Interviewer: The target is a zinc finger CGNR domain-containing protein from Actinomycetes.

Its sequence is: MVMRRLWCNGSVQFNHGNMVGPTLAAELASLAAGSWDADAAVGVLRAHGVRRPELDNARSERLKEWASRLRAPFSAPDVDSTCDAINELLESAASRPSLSTHDGHKPHLHFAADGDDVVERVRAITAGGLAIFAVESEGCRLGACLRAGCPEVFVDTSRNGGRRYCSARCGNHDAVQRHRAPGRRRGREGHANRAIPRSAREHPPST

The starting minibinder is: MSRAAREGVKLALQYAILVAVDRDEDIEIEENLKEEGLKVSVRVRKIERDGKSYWRIRLVVRDKDGKVVFSMEAELPAD

Backbone model:
Amino acid sequence: MVMRRLWCNGSVQFNHGNMVGPTLAAELASLAAGSWDADAAVGVLRAHGVRRPELDNARSERLKEWASRLRAPFSAPDVDSTCDAINELLESAASRPSLSTHDGHKPHLHFAADGDDVVERVRAITAGGLAIFAVESEGCRLGACLRAGCPEVFVDTSRNGGRRYCSARCGNHDAVQRHRAPGRRRGREGHANRAIPRSAREHPPST
Amino acid sequence: MSRAAREGVKLALQYAILVAVDRDEDIEIEENLKEEGLKVSVRVRKIERDGKSYWRIRLVVRDKDGKVVFSMEAELPAD
């Protein structure tokens, strides 16, 4: 599947079905960048409606490896890199349907996700969901939190697609830190002095 | 439809079925293929007939004016 490379902030469908895969991917990627344990991973799968989410040690390690790879599209610096990362995930996921003629004359459509292996189902849901979402969002709404040391990644559902932090708490923390660090930009209107913009390099105004 | 449009439709169809079956819930997916001027909608709904459950899948592709340019419907056993 070839994804479009020129994505910009257009009208985006945030309906339930479109959002299942990308939100699961964001939470798994965030978990993998922090302290991973199997119970936390099962909790994420349950919260996202994944059936039969139980993990033994081997499945937990396979899921951690996959979750670590899911971070790439969220942290990519531009749309082309986002597309490349998602295409890599699609190639690795065992989600592609196939036709089989085992009985000689009737092709059968097989989906990899109809197996009992929760990790394969999660790979398919997250890779497919990221691809659909990236096409719909034109590659502009997968983000990583800009607060230094924060491992969170997120799907940006804000009106403008300009979200910079995983939460208001991280935005406030970064703003306070910039106010105390000489040579950083200061805040904004009405606060010609002490309100503080937040960003990694550009420090653009929020809102 | 162009090759790119057919690939986008195929991906949306595969994803919608996968999510619906895994979550055991009705799912709707929408995708705008802007360069092709097409909007893709996939609905997957669980139905019951004669005591058996099926997934009914409906795909509709519309142009920029809202006119249906392609559609299909299929059913898969749910149990």
């Amino acid at each position: 599947m070839v994804m479009r490379r020129l994505w910009c902030n257009g009208s985006v469908q945030f309906n339930h079905g479109n959002m299942v895969g990308p939100t699961l991917a964001a939470e798994l990627a965030s978990l993998a960048a922090g302290s991973w344990d199997a119970d936390a991973a099962v909790g994420v799968l349950r919260a996202h409606g994944v059936r039969r989410p139980e993990l033994d040690n081997a499945r937990s390690e396979r899921l951690k490896e996959w979750a670590s790879r899911l971070r790439a599209p969220f942290s990519a610096p531009d749309v082309d890199s986002t597309c490349d990362a998602i295409n890599e995930l699609l190639e690795s996921a065992a989600s592609r349907p196939s036709l089989s003629t085992h009985d000689g004359h009737k092709p059968h459509l097989h989906f990899a996700a109809d197996g009992d292996d929760v990790v394969e189902r999660v790979r398919a849901i997250t890779a497919g969901g990221l691809a659909i979402f990236a096409v719909e969002s034109e590659g502009c709404r997968l983000g990583a939190c800009l607060r230094a040391g924060c491992p969170e990644v997120f799907v940006d559902t804000s009106r403008n697609g300009g979200r910079r932090y995983c939460s208001a708490r991280c935005g406030n923390h970064d703003a306070v830190q910039r106010h105390r660090a000489p040579g950083r930009r200061r805040g904004r209107e009405g606060h010609a002095n002490r309100a503080i913009p937040r960003s990694a390099r550009e420090h653009p105004p929020s809102t | 439809m162009s090759r790119a449009a057919r690939e986008g439709v195929k991906l949306a169809l595969q994803y919608a079925i996968l999510v619906a079956v895994d979550r055991d819930e009705d799912i709707e997916i929408e995708e705008n293929l802007k360069e092709e001027g097409l909007k893709v909608s996939v609905r997957v709904r669980k139905i019951e007939r004669d005591g058996k459950s099926y997934w009914r899948i409906r795909l509709v592709v519309r142009d920029k004016d809202g006119k249906v340019v392609f559609s299909m419907e299929a059913e898969l056993p749910a149990d």

Designer: Every structure and outcome here is a computed prediction, and none has been tested by experiment.

Interviewer: The first step is E30T, in the binder's first strand. How does it fare?

Designer: It is predicted to bind better and becomes the baseline. The glutamate's contact with target Q13 goes, but the backbone hydrogen bond to target N18 stays, and binder Y15 gains a contact with target G21. Threonine favors strands, so it may steady the backbone that makes this bond.

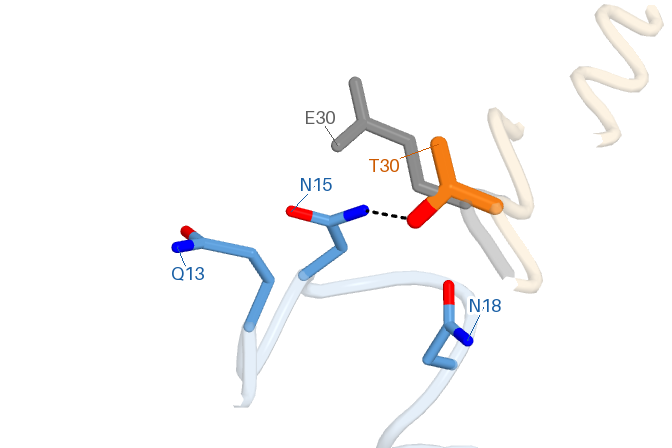
E30T is shown with target Q13, N15 and N18, with the old side chain in gray, the new one in orange and target residues in blue. Here and below, any dashes link polar atoms that lie close in one sampled model; the text follows the consensus of the predictions, so the two can differ.

Interviewer: What about Y15M, in the first helix?

Designer: It scores far below the baseline, so tyrosine stays. Y15 hydrogen bonds to the backbone of target G17 and G21 and lies against G21, I125, G128, G129 and I132. With methionine, the binder cannot be placed reliably. Glycines leave the target's backbone exposed, which probably suits a flat ring tipped with a hydroxyl, and methionine has neither feature.

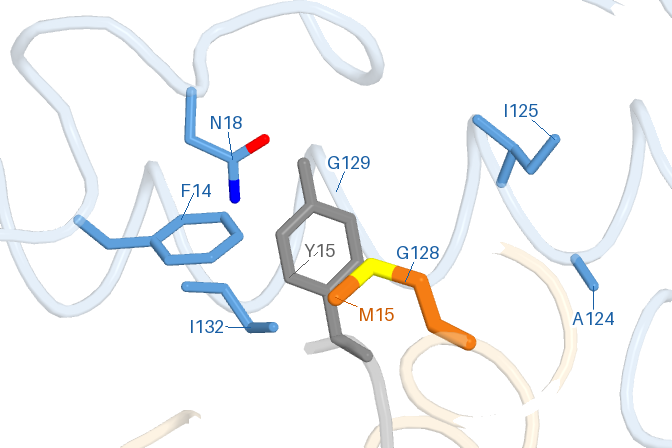
Y15M is shown with target residues including I125, G128, G129 and I132.

Interviewer: And A4L, near the start of that helix?

Designer: It scores about level with the baseline and is not kept. Neither alanine nor leucine makes lasting contact with the target, so the extra hydrophobic surface seems to have nothing to engage.

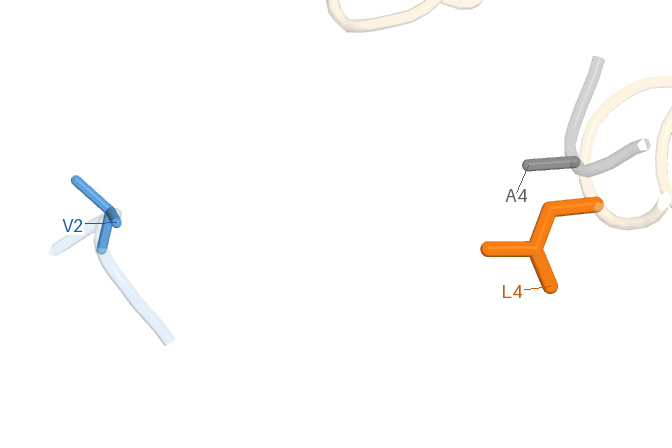
A4L is shown with target V2.

Interviewer: The next step pairs a helix substitution with a strand substitution, E7D/I29T. What happens?

Designer: The pair is computed to be strongly unfavorable and is dropped. In the baseline, binder E7 has no consistent target partner, while I29 rests against target G17 and N18. The variant has no dependable bound structure. Putting a polar group in place of the isoleucine is a plausible cause, but this step cannot separate the two substitutions.

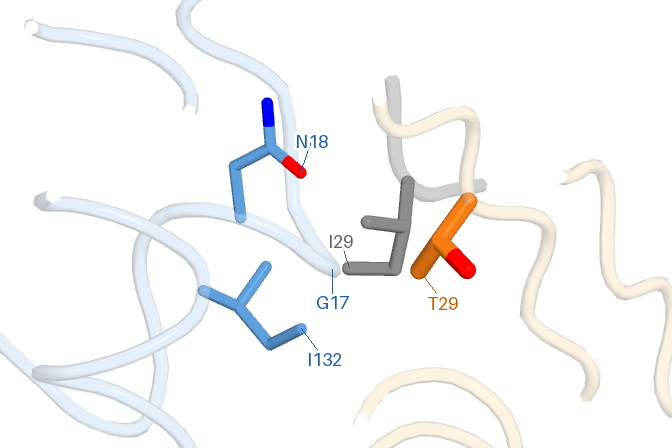
I29T is shown with target G17, N18 and I132.

Interviewer: What does R23W do at the end of the first helix?

Designer: It is predicted to bind much worse, and the baseline stands. The arginine touches target V20 and G49 and hydrogen bonds to the backbone of H48. With tryptophan the binder's placement is uncertain, so I can only infer that the broad, rigid ring fits this spot poorly.

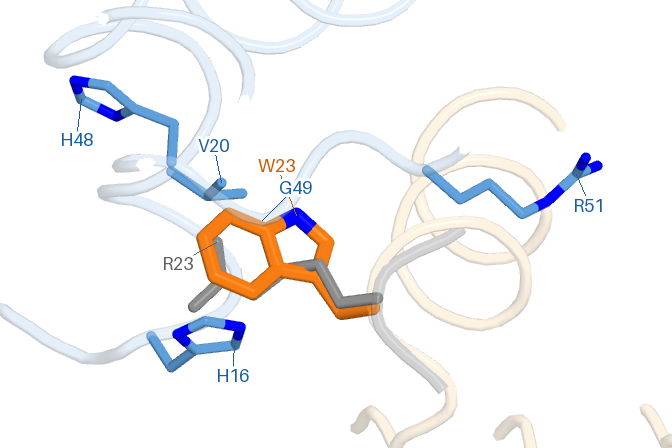
R23W is shown with target H16, V20, H48, G49 and R51.

Interviewer: How about L18F, further back along the helix?

Designer: That scores far below the baseline and is set aside. Leucine contacts target F111, while phenylalanine reaches R96, P97 and A124 as well, and binder K34 gains a hydrogen bond to target S11. These added contacts do not explain the loss, though the ring might crowd the helix against the target.

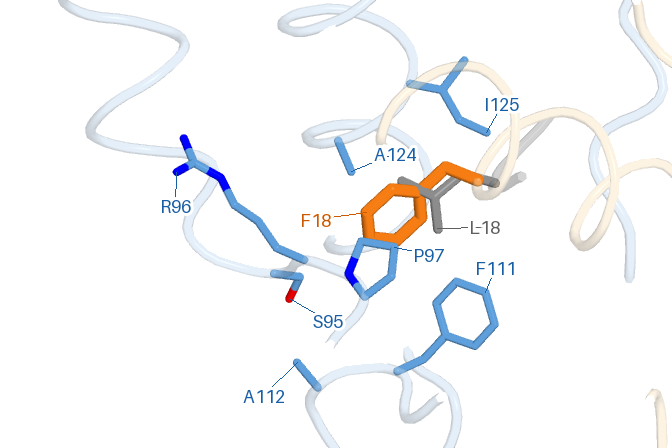
L18F is shown with target residues including R96, P97, F111 and A124.

Interviewer: What comes of L11W, in the same helix?

Designer: The substitution is computed to be highly unfavorable, so leucine remains. L11 makes a hydrophobic contact with target I132, which binder Y15 also touches. The tryptophan variant yields no trustworthy complex, perhaps because there is too little room beside I132.

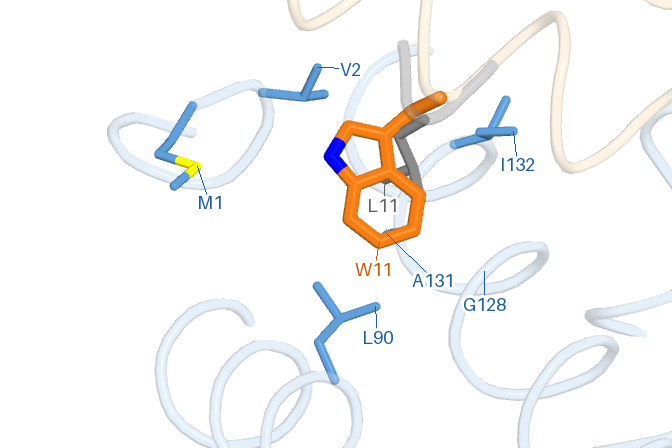
L11W is shown with target residues including L90, G128, A131 and I132.

Interviewer: And E25R, in the loop between the helix and the first strand?

Designer: Predicted binding is far worse, and glutamate is retained. E25 hydrogen bonds to target H16, whereas the arginine variant has no clear bound position. A carboxylate can accept a hydrogen bond from histidine, and a longer, positively charged donor is unlikely to fill that role.

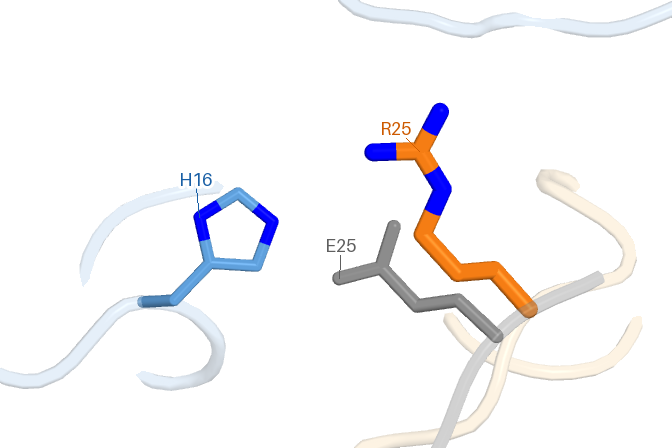
E25R is shown with target H16.

Interviewer: Back at binder position 23, what is the result of R23L?

Designer: It scores above the baseline and is carried forward with E30T. Leucine keeps the contacts with target V20 and G49 and gives up the hydrogen bond to the H48 backbone. Elsewhere, binder D22 gains a salt bridge with target R51, and binder E28 a backbone hydrogen bond to target N15. A moderately sized nonpolar side chain appears to matter more here than the arginine's bond. Removing a positive charge may also help target R51 approach.

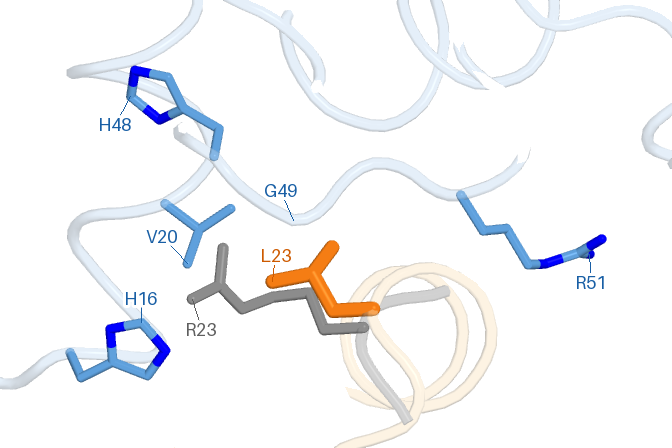
R23L is shown with target H16, V20, H48, G49 and R51.

Interviewer: How does Y15Q compare with that new baseline?

Designer: It is predicted to bind far worse and is discarded. The tyrosine still bonds to the backbone of target G17 and G21 and covers G128, G129 and I132, while the variant cannot be positioned with confidence. Glutamine offers hydrogen bonding and methionine offers hydrophobic surface, yet neither suffices. That suggests the site needs the tyrosine's combination of ring, reach and hydroxyl.

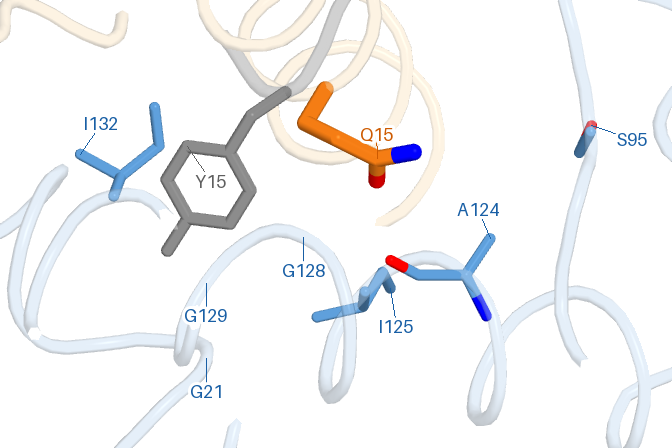
Y15Q, laid onto the earlier design's pose, is shown with target residues including G21, G128, G129 and I132.

Interviewer: Next is Q14H/I29V, in the first helix and first strand. What is the outcome?

Designer: Together they are computed to be favorable, and both join the baseline. Glutamine only grazes target R96 and P97, whereas histidine sits against P97 and hydrogen bonds to the backbone of S95. Valine keeps the isoleucine's contact with target G17 and trades N18 for I132. Binder Y15 also gains a hydrogen bond to the target N18 backbone, while binder L18 loses touch with target I125.

A ring often stacks well on proline, and valine preserves a nonpolar, strand-favoring side chain. Either could help, and neither can be credited alone.

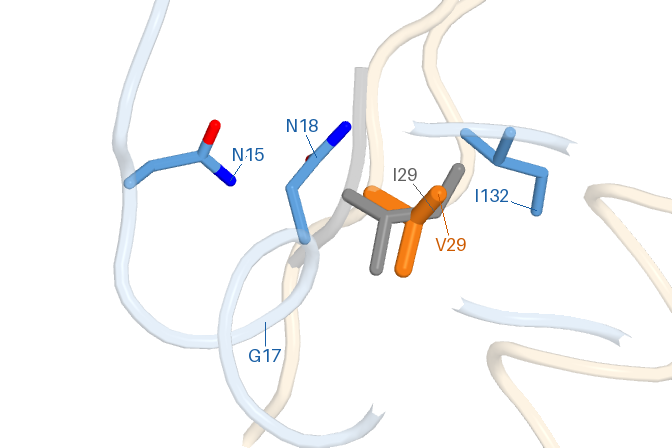
I29V is shown with target N15, G17, N18 and I132.

Interviewer: What happens with L23E?

Designer: It scores far below the baseline, which keeps its leucine. That side chain now nestles against target V20, H48 and G49, and with glutamate no reliable arrangement emerges. A carboxylate is probably costly to shield from water beside a valine, and it adds negative charge near binder D22 and E25.

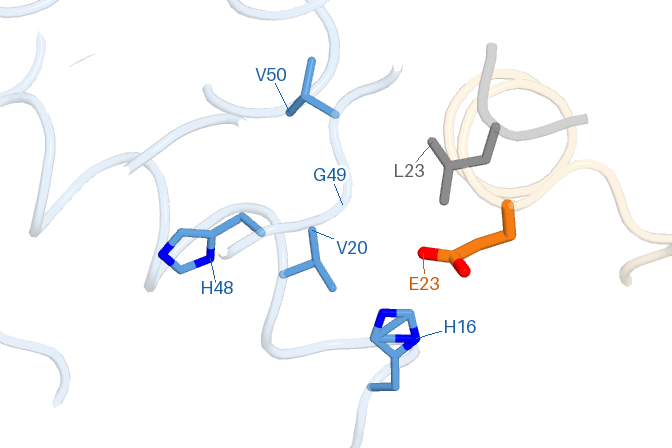
L23E is shown with target H16, V20, H48, G49 and V50.

Interviewer: And when it comes with a strand substitution, as L23E/V29Y?

Designer: This pair is also predicted to bind much worse and is not adopted. It replaces both the leucine beside target V20, H48 and G49 and the valine beside target G17 and I132, leaving the complex too uncertain to read. Since L23E alone already carries a large penalty, the step says little about tyrosine at position 29.

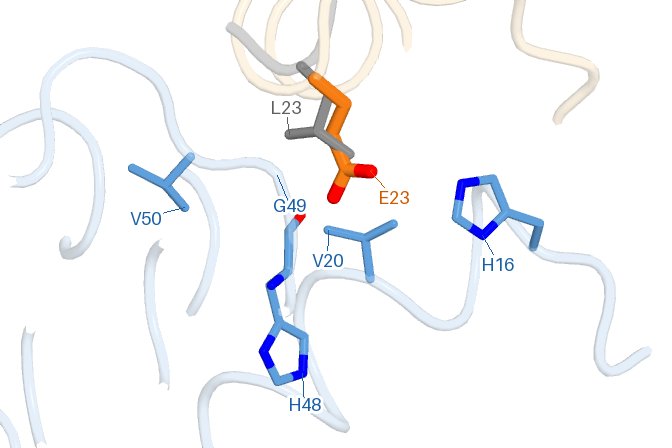
L23E, with the variant laid onto the earlier design's pose, is shown with target H16, V20, H48, G49 and V50.

Interviewer: What about L23F?

Designer: It is computed to be unfavorable, though less so than glutamate, and leucine stays. Phenylalanine retains target V20, H48 and G49 as neighbors and adds V50 and I125, so the contacts alone do not account for the drop. Taken with tryptophan, it suggests that aromatic bulk fits here less comfortably than a branched aliphatic chain.

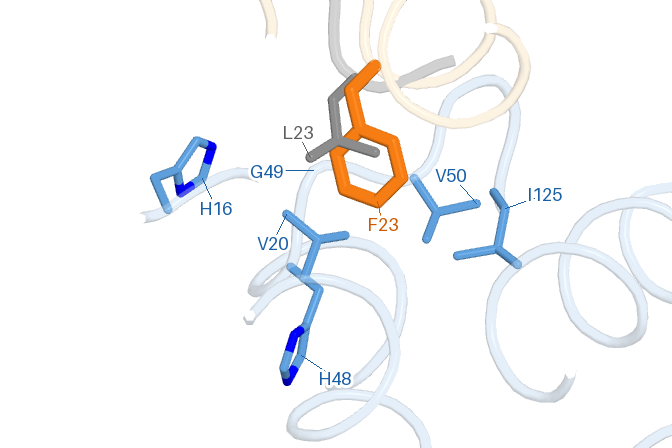
L23F is shown with target H16, V20, H48, G49, V50 and I125.

Interviewer: One helical turn away, how does V19M do?

Designer: It scores far below the baseline and is left out. Valine touches target V20 and I125, while methionine touches only V20. Binder L18 picks up target I125, but binder Y15 loses its bond to the target N18 backbone and its close fit against G21. The longer side chain may unseat the nearby tyrosine.

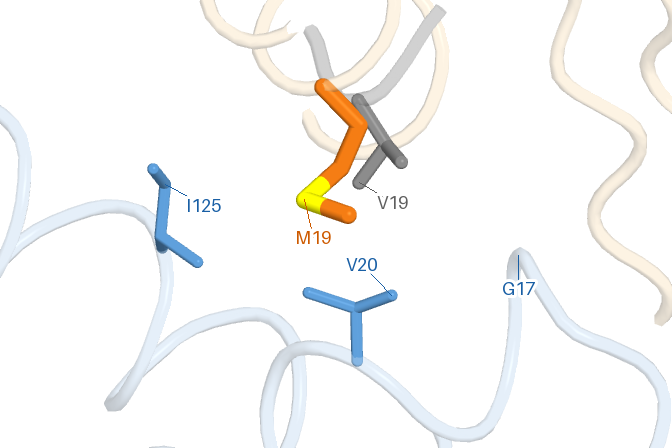
V19M is shown with target G17, V20 and I125.

Interviewer: What about L23F/L76M, which also involves the binder's fourth strand?

Designer: The combination is predicted to bind far worse, so the baseline is unchanged. Phenylalanine makes the same contacts as it does alone. Binder L76 lies against target L109 and F111, and methionine keeps only F111. Binder Y15 also loses its bond to the target N18 backbone, and binder D22 its backbone bond to target R51. The drop exceeds that of L23F alone, which suggests that L76M adds a cost, at least in this pairing.

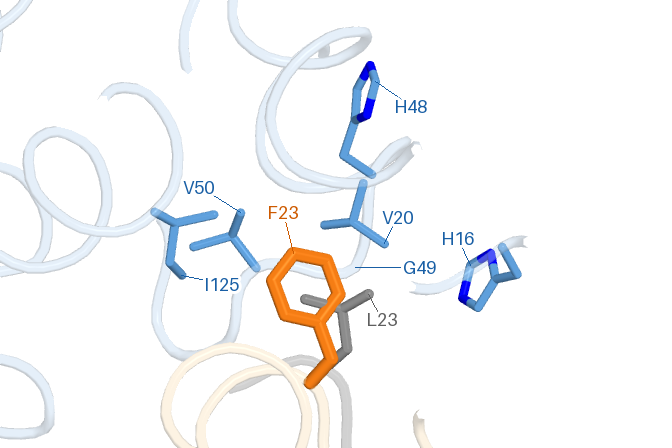
L23F, from L23F/L76M, is shown with target H16, V20, H48, G49, V50 and I125.

Interviewer: Which design is best overall?

Designer: The one carrying Q14H/R23L/I29V/E30T. It is predicted to bind far better than the starting design, and its interface is modelled with confidence.

Its sequence is: MSRAAREGVKLALHYAILVAVDLDEDIEVTENLKEEGLKVSVRVRKIERDGKSYWRIRLVVRDKDGKVVFSMEAELPAD

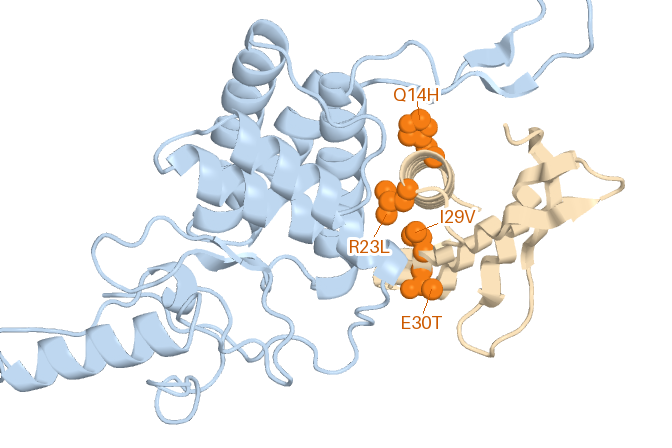
The final complex is shown with the target in pale blue, the binder in pale orange and the side chains changed by Q14H/R23L/I29V/E30T as orange spheres.

Interviewer: So what does this target want from a binder?

Designer: The predictions favor a helix that lays Y15 across the target's glycine-rich surface, bonding to the backbone of G17, N18 and G21. Around it they favor moderately sized aliphatic side chains: binder L11 and V29 against target I132, L18 against target A124, V19 and L23 against target V20, and L76 against target L109 and F111.

Polar contacts complete the modelled interface. Binder H14 bonds to the target S95 backbone and E25 to target H16, while D22 and K34 form salt bridges with target R121 and E138, respectively. The backbone of binder E28, T30 and N32 bonds to target N15, N18 and E136, with threonine preferred to glutamate at position 30.

In the binder, the predictions argue against replacing Y15, putting aromatic bulk at 11, 18 or 23, lengthening V19 to methionine, placing a negative charge at 23 or reversing the charge at 25. They favor side chains that fit the available space, even over larger ones that touch more of the target.